Biochemist: The target is a diguanylate cyclase from Rhodospirillales: MVAATSADQRFDDLVRRLDQLESLAVTDPLTGLLNRRGFEREMERALATARRHLDVGVLVYIDLDGFKPINDTLGHAAGDEVLKRVAQILVENVRESDRVARVGGDEFVVLLTRTNREGGLARAETLNGLVNCALVSWQGRLIPIRASFGFQAYGGEDSADILLARADEAMYTVKKVRGEAHGRNRRRL

The starting minibinder is: MEDIERLIAVAKLMFRAVFGKDDEDRERTAEELLEFLKENGFDIDKEDFEYVFSNMRKLAKKDKRKIFRYYFRSYGEDLSAPELEELLEEFLK

Folding the sequences together gives this model.
């Protein structure tokens, strides 16, 4: 009893530790979302499925506006609450087959899978609205969430690297247009 | 806990500020809501409030019930689902 169970317990303990290490390797501990590495793995899986079934979907890239000033003014705990609220909004408004990740300090991505282009873009616009109308209560303050969204339709013929690059460019374009629509260019040339 | 009446008041002002009859009613109600929030211990400046509000109106054109439920889950962690449904039904009268 003792000798056999002792060896089994050490093996189970090792397996549990390896599972914990893998979870840390693919998830963001603050939000519980996938991290960049985990998201890239899931996106490759989604692209393989899209090739097999000729599915399409939408990749959404999200960058928080003014996040550093929130941390600088109200402290990192306030910024952490903002990040957790964004994560909550995204997770609650996607399907189980979709993927949500935090890929940078204030950057998120959402993979909306197995949807036609028009329906997927409509869902991405709903996420855009939900995030940009949200408020975080922090020590008697209401902190508005402001975010820039980029949208990119995809199909099975896309590669993960190229798709992420296109999503980054799309988000940059949206942010640039928002700056021009709400005021002058920060630089005049 | 005993803040449900305050939350109902906030919900009614917020709904009218988003779905009010015309721009004047919506603007007046939005100003009333901002003052109510300040009186009840929430600090938000007018520019941030108006930014959030314009986005809320855009989203509400598609789904009034969804934006109401979403917004109250963001503020009222103590409210149960039946309490939210009661507020929504009163709101949609």
């Amino acid at each position: 009893m003792v000798a056999a169970t002792s060896a089994d317990q050490r093996f189970d303990d090792l397996v549990r530790r390896l599972d914990q290490l893998e979870s840390l390797a693919v998830t963001d501990p603050l939000t519980g979302l996938l991290n960049r590495r985990g998201f890239e793995r899931e996106m490759e899986r989604a692209l393989a499925t899209a090739r097999r079934h000729l599915d399409v979907g939408v990749l959404v890239y999200i960058d928080l506006d003014g996040f550093k000033p929130i941390n600088d003014t109200l402290g990192h705990a306030a910024g952490d609450e903002v990040l957790k609220r964004v994560a909550q909004i995204l997770v609650e408004n996607v399907r189980e087959s979709d993927r949500v990740a935090r890929v940078g300090g204030d950057e998120f991505v959402v993979l909306l899978t197995r949807t036609n282009r028009e329906g997927g873009l409509a869902r991405a616009e709903t996420l855009n609205g939900l995030v940009n109308c949200a408020l975080v209560s922090w020590q008697g303050r209401l902190i508005p969430i402001r975010a820039s969204f980029g949208f990119q339709a995809y199909g099975g013929e896309d590669s993960a690297d190229i798709l992420l690059a296109r999503a980054d460019e799309a988000m940059y374009t949206v942010k640039k247009v928002r700056g021009e629509a709400h005021g002058r260019n920060r630089r005049r040339l | 806990m005993e803040d449900i009446e305050r939350l109902i008041a906030v919900a009614k002002l917020m709904f009218r500020a988003v779905f009010g009859k015309d721009d004047e009613d919506r603007e007046r109600t939005a100003e009333e809501l901002l003052e109510f929030l300040k009186e009840n211990g929430f600090d938000i400046d007018k520019e941030d409030f108006e930014y959030v509000f314009s986005n809320m109106r855009k989203l509400a054109k598609k789904d009034k019930r969804k934006i109401f439920r979403y917004y109250f889950r963001s503020y009222g962690e103590d409210l149960s689902a039946p309490e939210l449904e009661e507020l929504l039904e009163e709101f949609l009268k």

Every structure and binding outcome we discuss is computed, not measured. Would you keep the binder's F42L mutant or drop it?

Structural biologist: Keep it; predicted binding improves. The starting design has no reliable placement on the target, whereas the mutant rests loop residue L42 against target L142. Leucine may fit there better than a bulky ring. This becomes the incumbent.

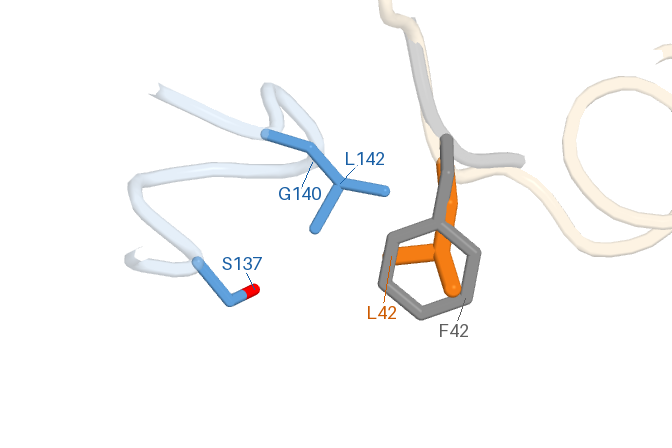
F42L near target S137, G140 and L142, with the old side chain gray, the new one orange and target residues blue. Only one of the repeated predictions is pictured each time, with dashes for its possible hydrogen bonds; the text counts only contacts that most of the models share.

Biochemist: Suppose someone swaps in D43M, D48E, M56L and Y71D. Is that an upgrade?

Structural biologist: No, a steep predicted downgrade, with no dependable pose. In the incumbent, D43 forms backbone hydrogen bonds with target G140 and L142, while D48 lies against target P144 and forms a salt bridge with R146. Binder M56 grazes target C133, whose backbone hydrogen-bonds to binder Y71. Disturbing any of these could be responsible.

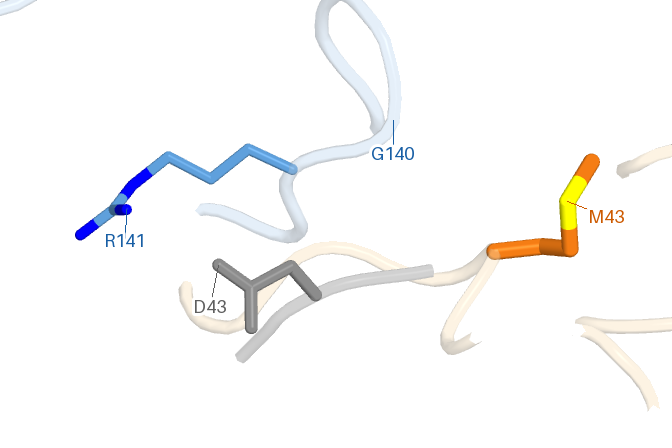
D43M near target G140 and R141, overlaid on the incumbent's pose.

Biochemist: Is binding impaired by I44V with Y51G?

Structural biologist: Yes, severely, in the prediction, and the placement becomes uncertain. I44 normally touches target L142, while Y51 hydrogen-bonds to target N132 and leans on R146. Valine has less reach, and glycine removes the ring and may loosen helix 3.

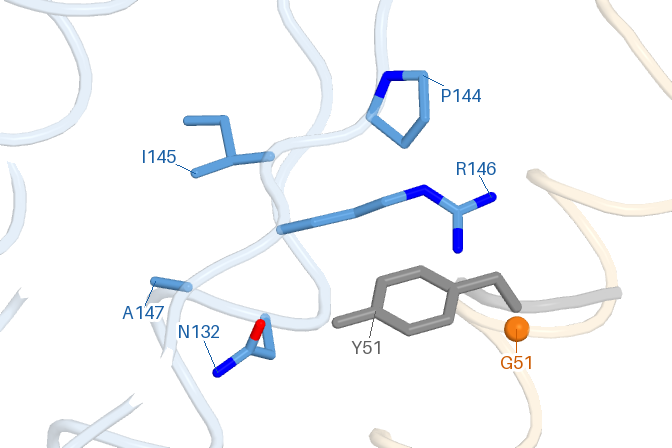
Y51G near target N132, P144 and R146, overlaid on the incumbent's pose.

Biochemist: Does the G41Q, D48M mutant outperform the incumbent?

Structural biologist: No, it is predicted to underperform badly, without a clear docking position. G41 only brushes target G140, but glycine's flexibility may suit the loop. Neutral methionine also cannot replace D48's salt bridge to target R146.

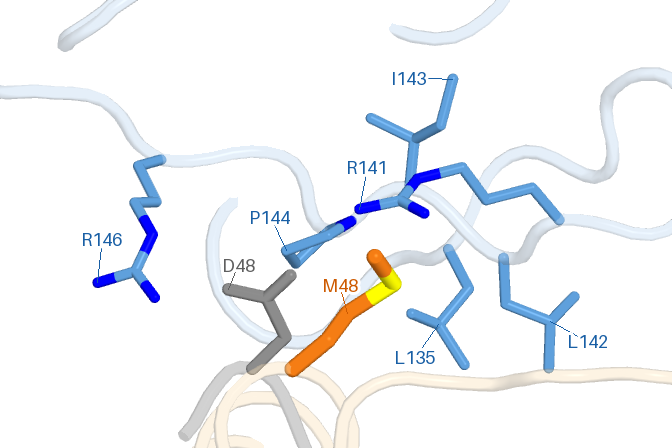
D48M near target P144 and R146, overlaid on the incumbent's pose.

Biochemist: Do M56F and L59K make the association less stable?

Structural biologist: Yes, much less stable as modelled, with no settled pose. L59 covers target G129 and L130, a nonpolar patch that probably suits lysine poorly. Phenylalanine may also crowd the spot where M56 skims target C133.

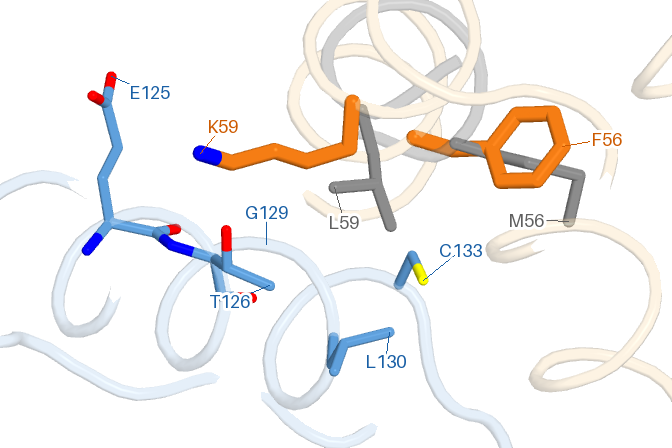
L59K and M56F near target G129, L130 and C133.

Biochemist: Is a mutant with D43T, E47R, K66V and Y70H likely to gain or lose affinity?

Structural biologist: It is predicted to gain. T43 keeps the backbone bonds to target G140 and L142, and position 47 still only grazes target R146. On helix 4, K66 met target T126, whereas V66 meets L130, a natural hydrophobic partner. H70 retains tyrosine's packing on target I89 and L130 but loses the C133 contact and the bond to L130's backbone. Binder L42 also picks up target G140. No single mutation can take the credit, and all four carry forward.

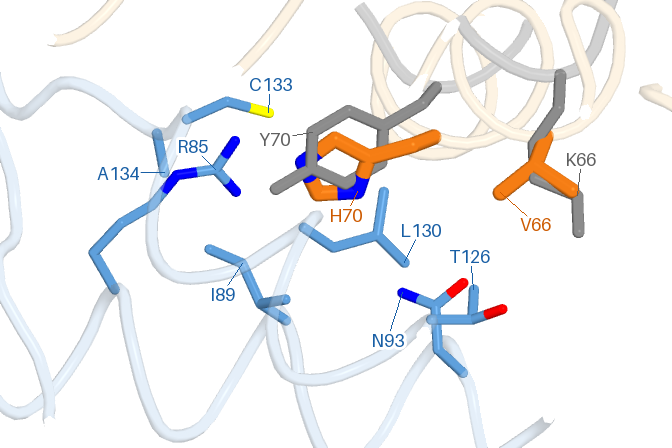
Y70H and K66V near target I89, T126, L130 and C133.

Biochemist: Would you keep or drop L37F, V52E, L59R and K62Y?

Structural biologist: Drop them; predicted binding suffers greatly and the pose is unresolved. In the incumbent, L37 contacts target L142, V52 sits against target C133, L135 and P144, and L59 covers target G129 and L130. K62 hardly reaches target E125. Putting charges into two nonpolar contacts is a plausible cause.

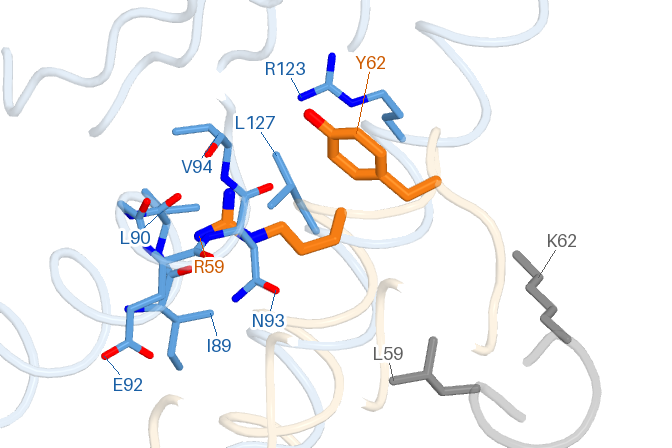
L59R and K62Y overlaid on the incumbent's pose, with target I89, E92, R123 and L127.

Biochemist: Would swapping in N55I and H70K be an upgrade?

Structural biologist: No, a large computed downgrade, leaving no trustworthy placement. N55 lies against target N132 and C133 and hydrogen-bonds to N132's backbone, which isoleucine's side chain cannot do. Lysine, meanwhile, replaces H70's ring with a charge beside hydrophobic target I89 and L130.

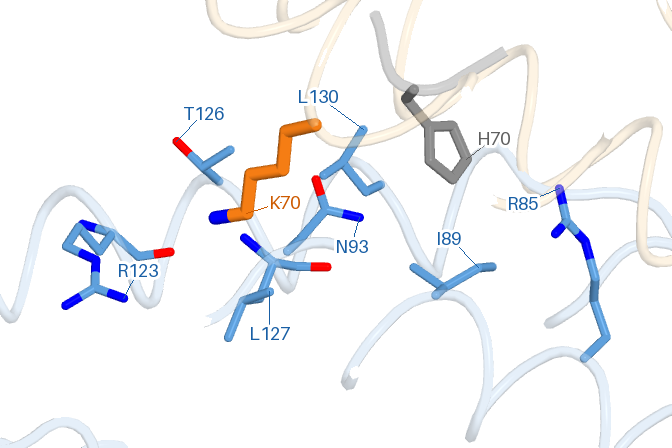
H70K near target I89 and L130, overlaid on the incumbent's pose.

Biochemist: Is binding impaired by N55R, L59I and Y71H?

Structural biologist: Yes, the prediction is heavily impaired, with no convincing pose. Arginine may be too long for N55's place at target N132, and isoleucine branches differently from L59 over target G129 and L130. Y71 has only a glancing contact with target C133 to lose.

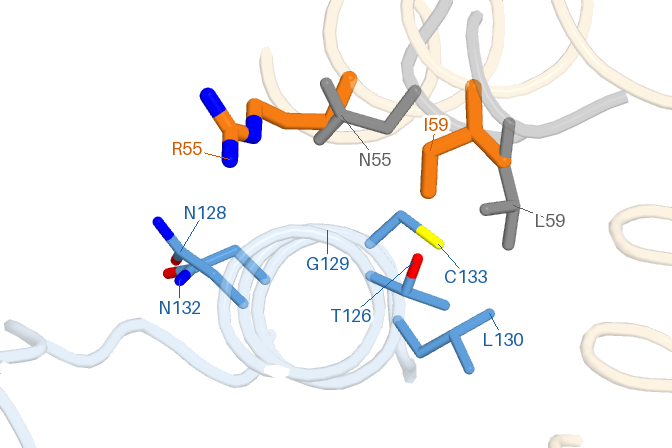
N55R and L59I near target G129, L130, N132 and C133.

Biochemist: Is it correct that the L42M, I44Y, R73M mutant outperforms the incumbent?

Structural biologist: No, its predicted binding falls far short, and it finds no definite position. Loop residues L42 and I44 both press on target L142, where tyrosine may be too large. Methionine also cannot reproduce R73's hydrogen bond to the backbone of target E92.

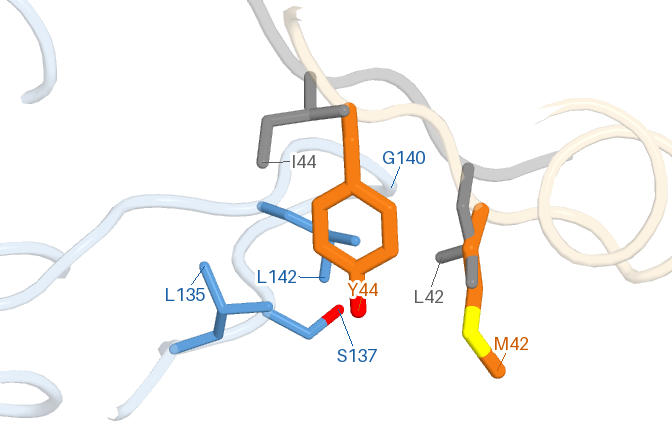
L42M and I44Y near target L135, G140 and L142, overlaid on the incumbent's pose.

Biochemist: Does Y51E make the association less stable?

Structural biologist: Yes, the modelled association weakens. E51 still lies against target R146 and adds a salt bridge to it, but tyrosine's hydrogen bonds to target N132 and R178 disappear, as does binder V52's contact with target P144. The new charge pair apparently cannot repay those losses.

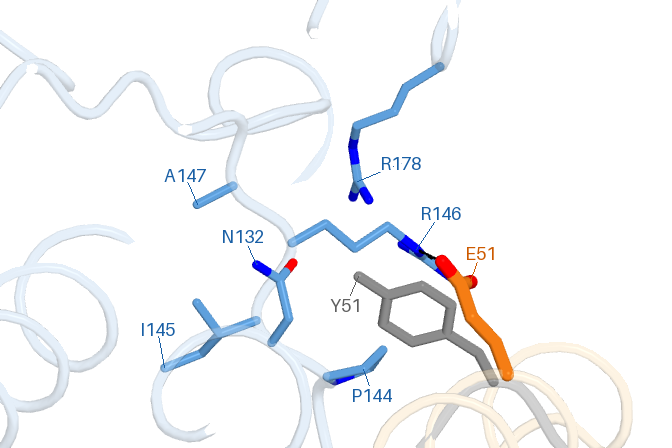
Y51E near target N132, R146 and R178.

Biochemist: Should V10Y, G41L and T43Q gain or lose affinity?

Structural biologist: A large loss is expected, with the docking left uncertain. V10 in helix 1 has no consistent target contact, G41 skims target G140, and T43 pairs with target G140 and L142 through its backbone. Those contacts don't explain the result, though the loop or fold may be distorted.

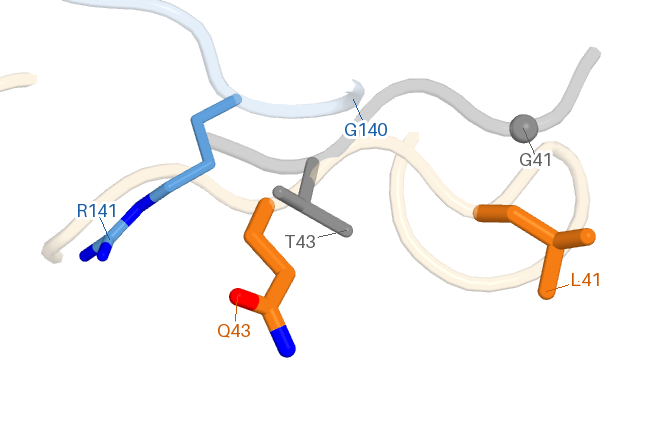
T43Q and G41L near target G140 and R141.

Biochemist: Would you keep a mutant with D3A, L37M and I44Y?

Structural biologist: Drop it; computed binding suffers badly and no reliable pose emerges. D3 has no lasting target contact, while L37 and I44 both meet target L142. Both mutants containing I44Y fare poorly, which suggests crowding, although neither isolates it.

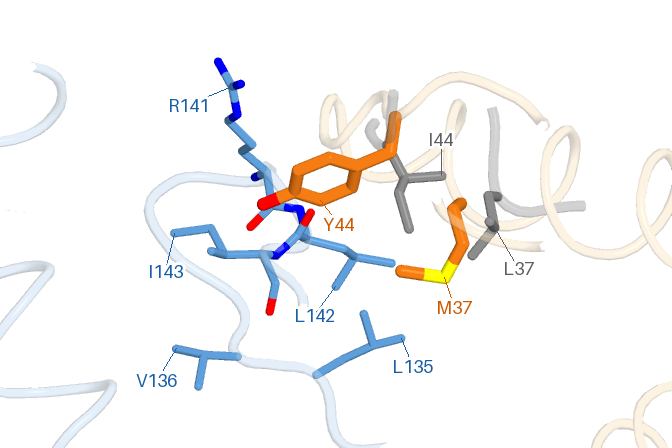
I44Y and L37M near target L135 and L142, overlaid on the incumbent's pose.

Biochemist: Suppose someone swaps in L37Y, I44L and F49A. An upgrade?

Structural biologist: Yes, a predicted upgrade, and the new incumbent. Y37 on helix 2 keeps the contact with target L142, and L44 now spans target L135 as well as L142, perhaps filling that hydrophobic patch better. Position 49 has no regular target contact before or after. Elsewhere, binder K62 gains a salt bridge to target E125, and binder Y75 a hydrogen bond to target R85. The three mutations' effects can't be separated.

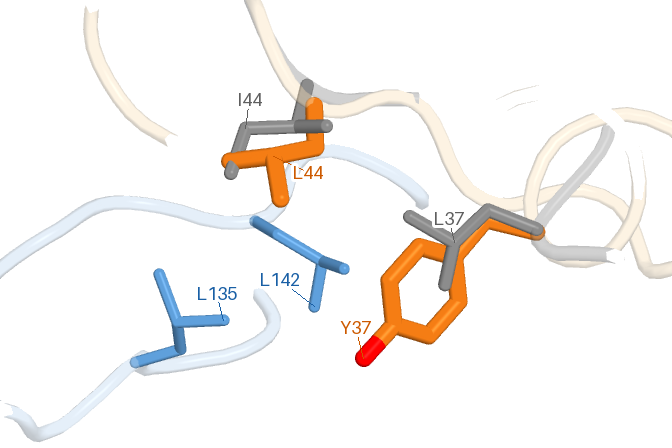
I44L and L37Y near target L135 and L142.

Biochemist: Is binding impaired by V66L and Y75Q?

Structural biologist: Not at all; predicted binding is enhanced, and both carry forward. The contacts explain this poorly. V66 sat against target L130, whereas L66 only brushes T126 and L130, and Q75 gives up tyrosine's hydrogen bonds to target R85 and the L135 backbone. Binder H70 does gain a bond to target L130's backbone, so helix 4 may settle differently.

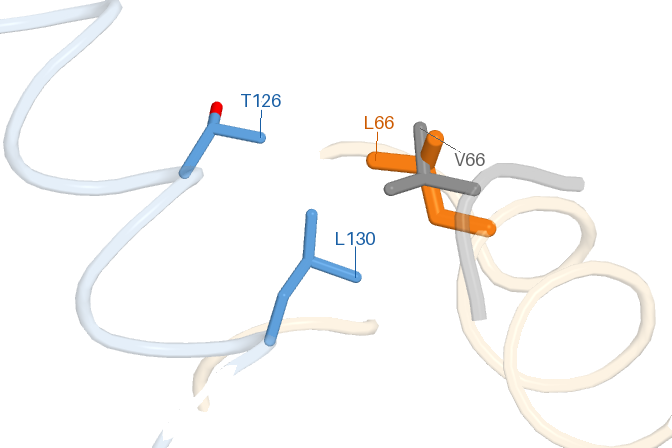
V66L near target T126 and L130.

Biochemist: Is it correct to say that F53V outperforms the incumbent?

Structural biologist: No, it underperforms by a wide predicted margin. Neither side chain steadily touches the target, and a new contact between binder R73 and target E92 doesn't explain the loss. Phenylalanine may support helix 3 within the binder's fold.

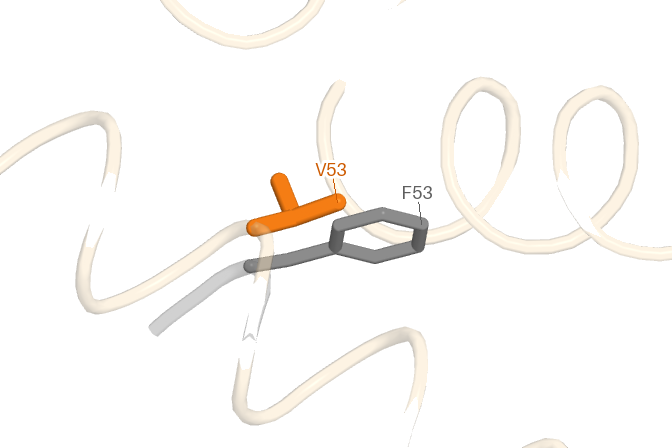
F53V, with no target residue close enough to draw.

Biochemist: Does M56A make the association less stable?

Structural biologist: Yes, it is predicted to be less stable, so the incumbent stays. M56 now rests against target C133, which alanine scarcely reaches. Binder L59 and L66 gain packing on target T126 and L130 respectively, apparently too little to compensate.

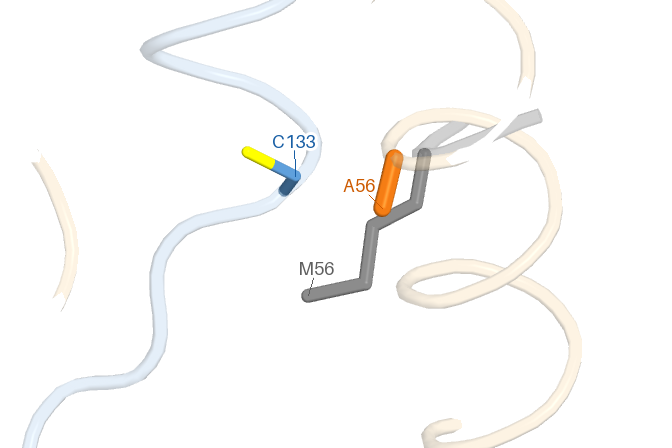
M56A near target C133.

Biochemist: Which design comes out best overall?

Structural biologist: The one carrying L37Y, F42L, D43T, I44L, E47R, F49A, K66L, Y70H and Y75Q: MEDIERLIAVAKLMFRAVFGKDDEDRERTAEELLEFYKENGLTLDKRDAEYVFSNMRKLAKKDKRLIFRHYFRSQGEDLSAPELEELLEEFLK

It is predicted to bind far better than the start, with a confidently modelled interface.

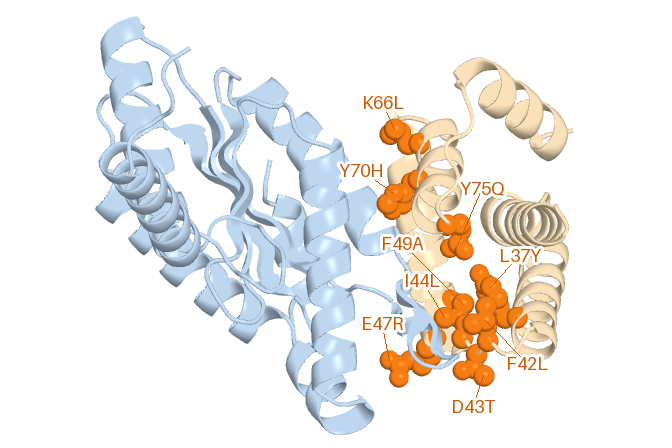
The final complex, with the target pale blue, the binder pale orange and side chains that differ from the start as orange spheres.

Biochemist: What does this target want from a binder?

Structural biologist: The predictions favor hydrophobic cover for target L142, from binder Y37 and leucines at 42 and 44, beside backbone pairing between binder position 43 and target G140 and L142. On helix 3, they favor aspartate at 48 for target R146, tyrosine at 51 and asparagine at 55 around target N132, and nonpolar V52, M56 and L59 across target L135, C133, L130 and G129. On helix 4, a ring at 70 covers target I89 and L130.

Single mutations argue against glutamate at binder position 51 and against shrinking M56 or F53, even though F53 makes no steady target contact. Combined mutations suggest, less firmly, avoiding charges at 52, 59 and 70, tyrosine at 44, and replacements for G41, D48 or N55.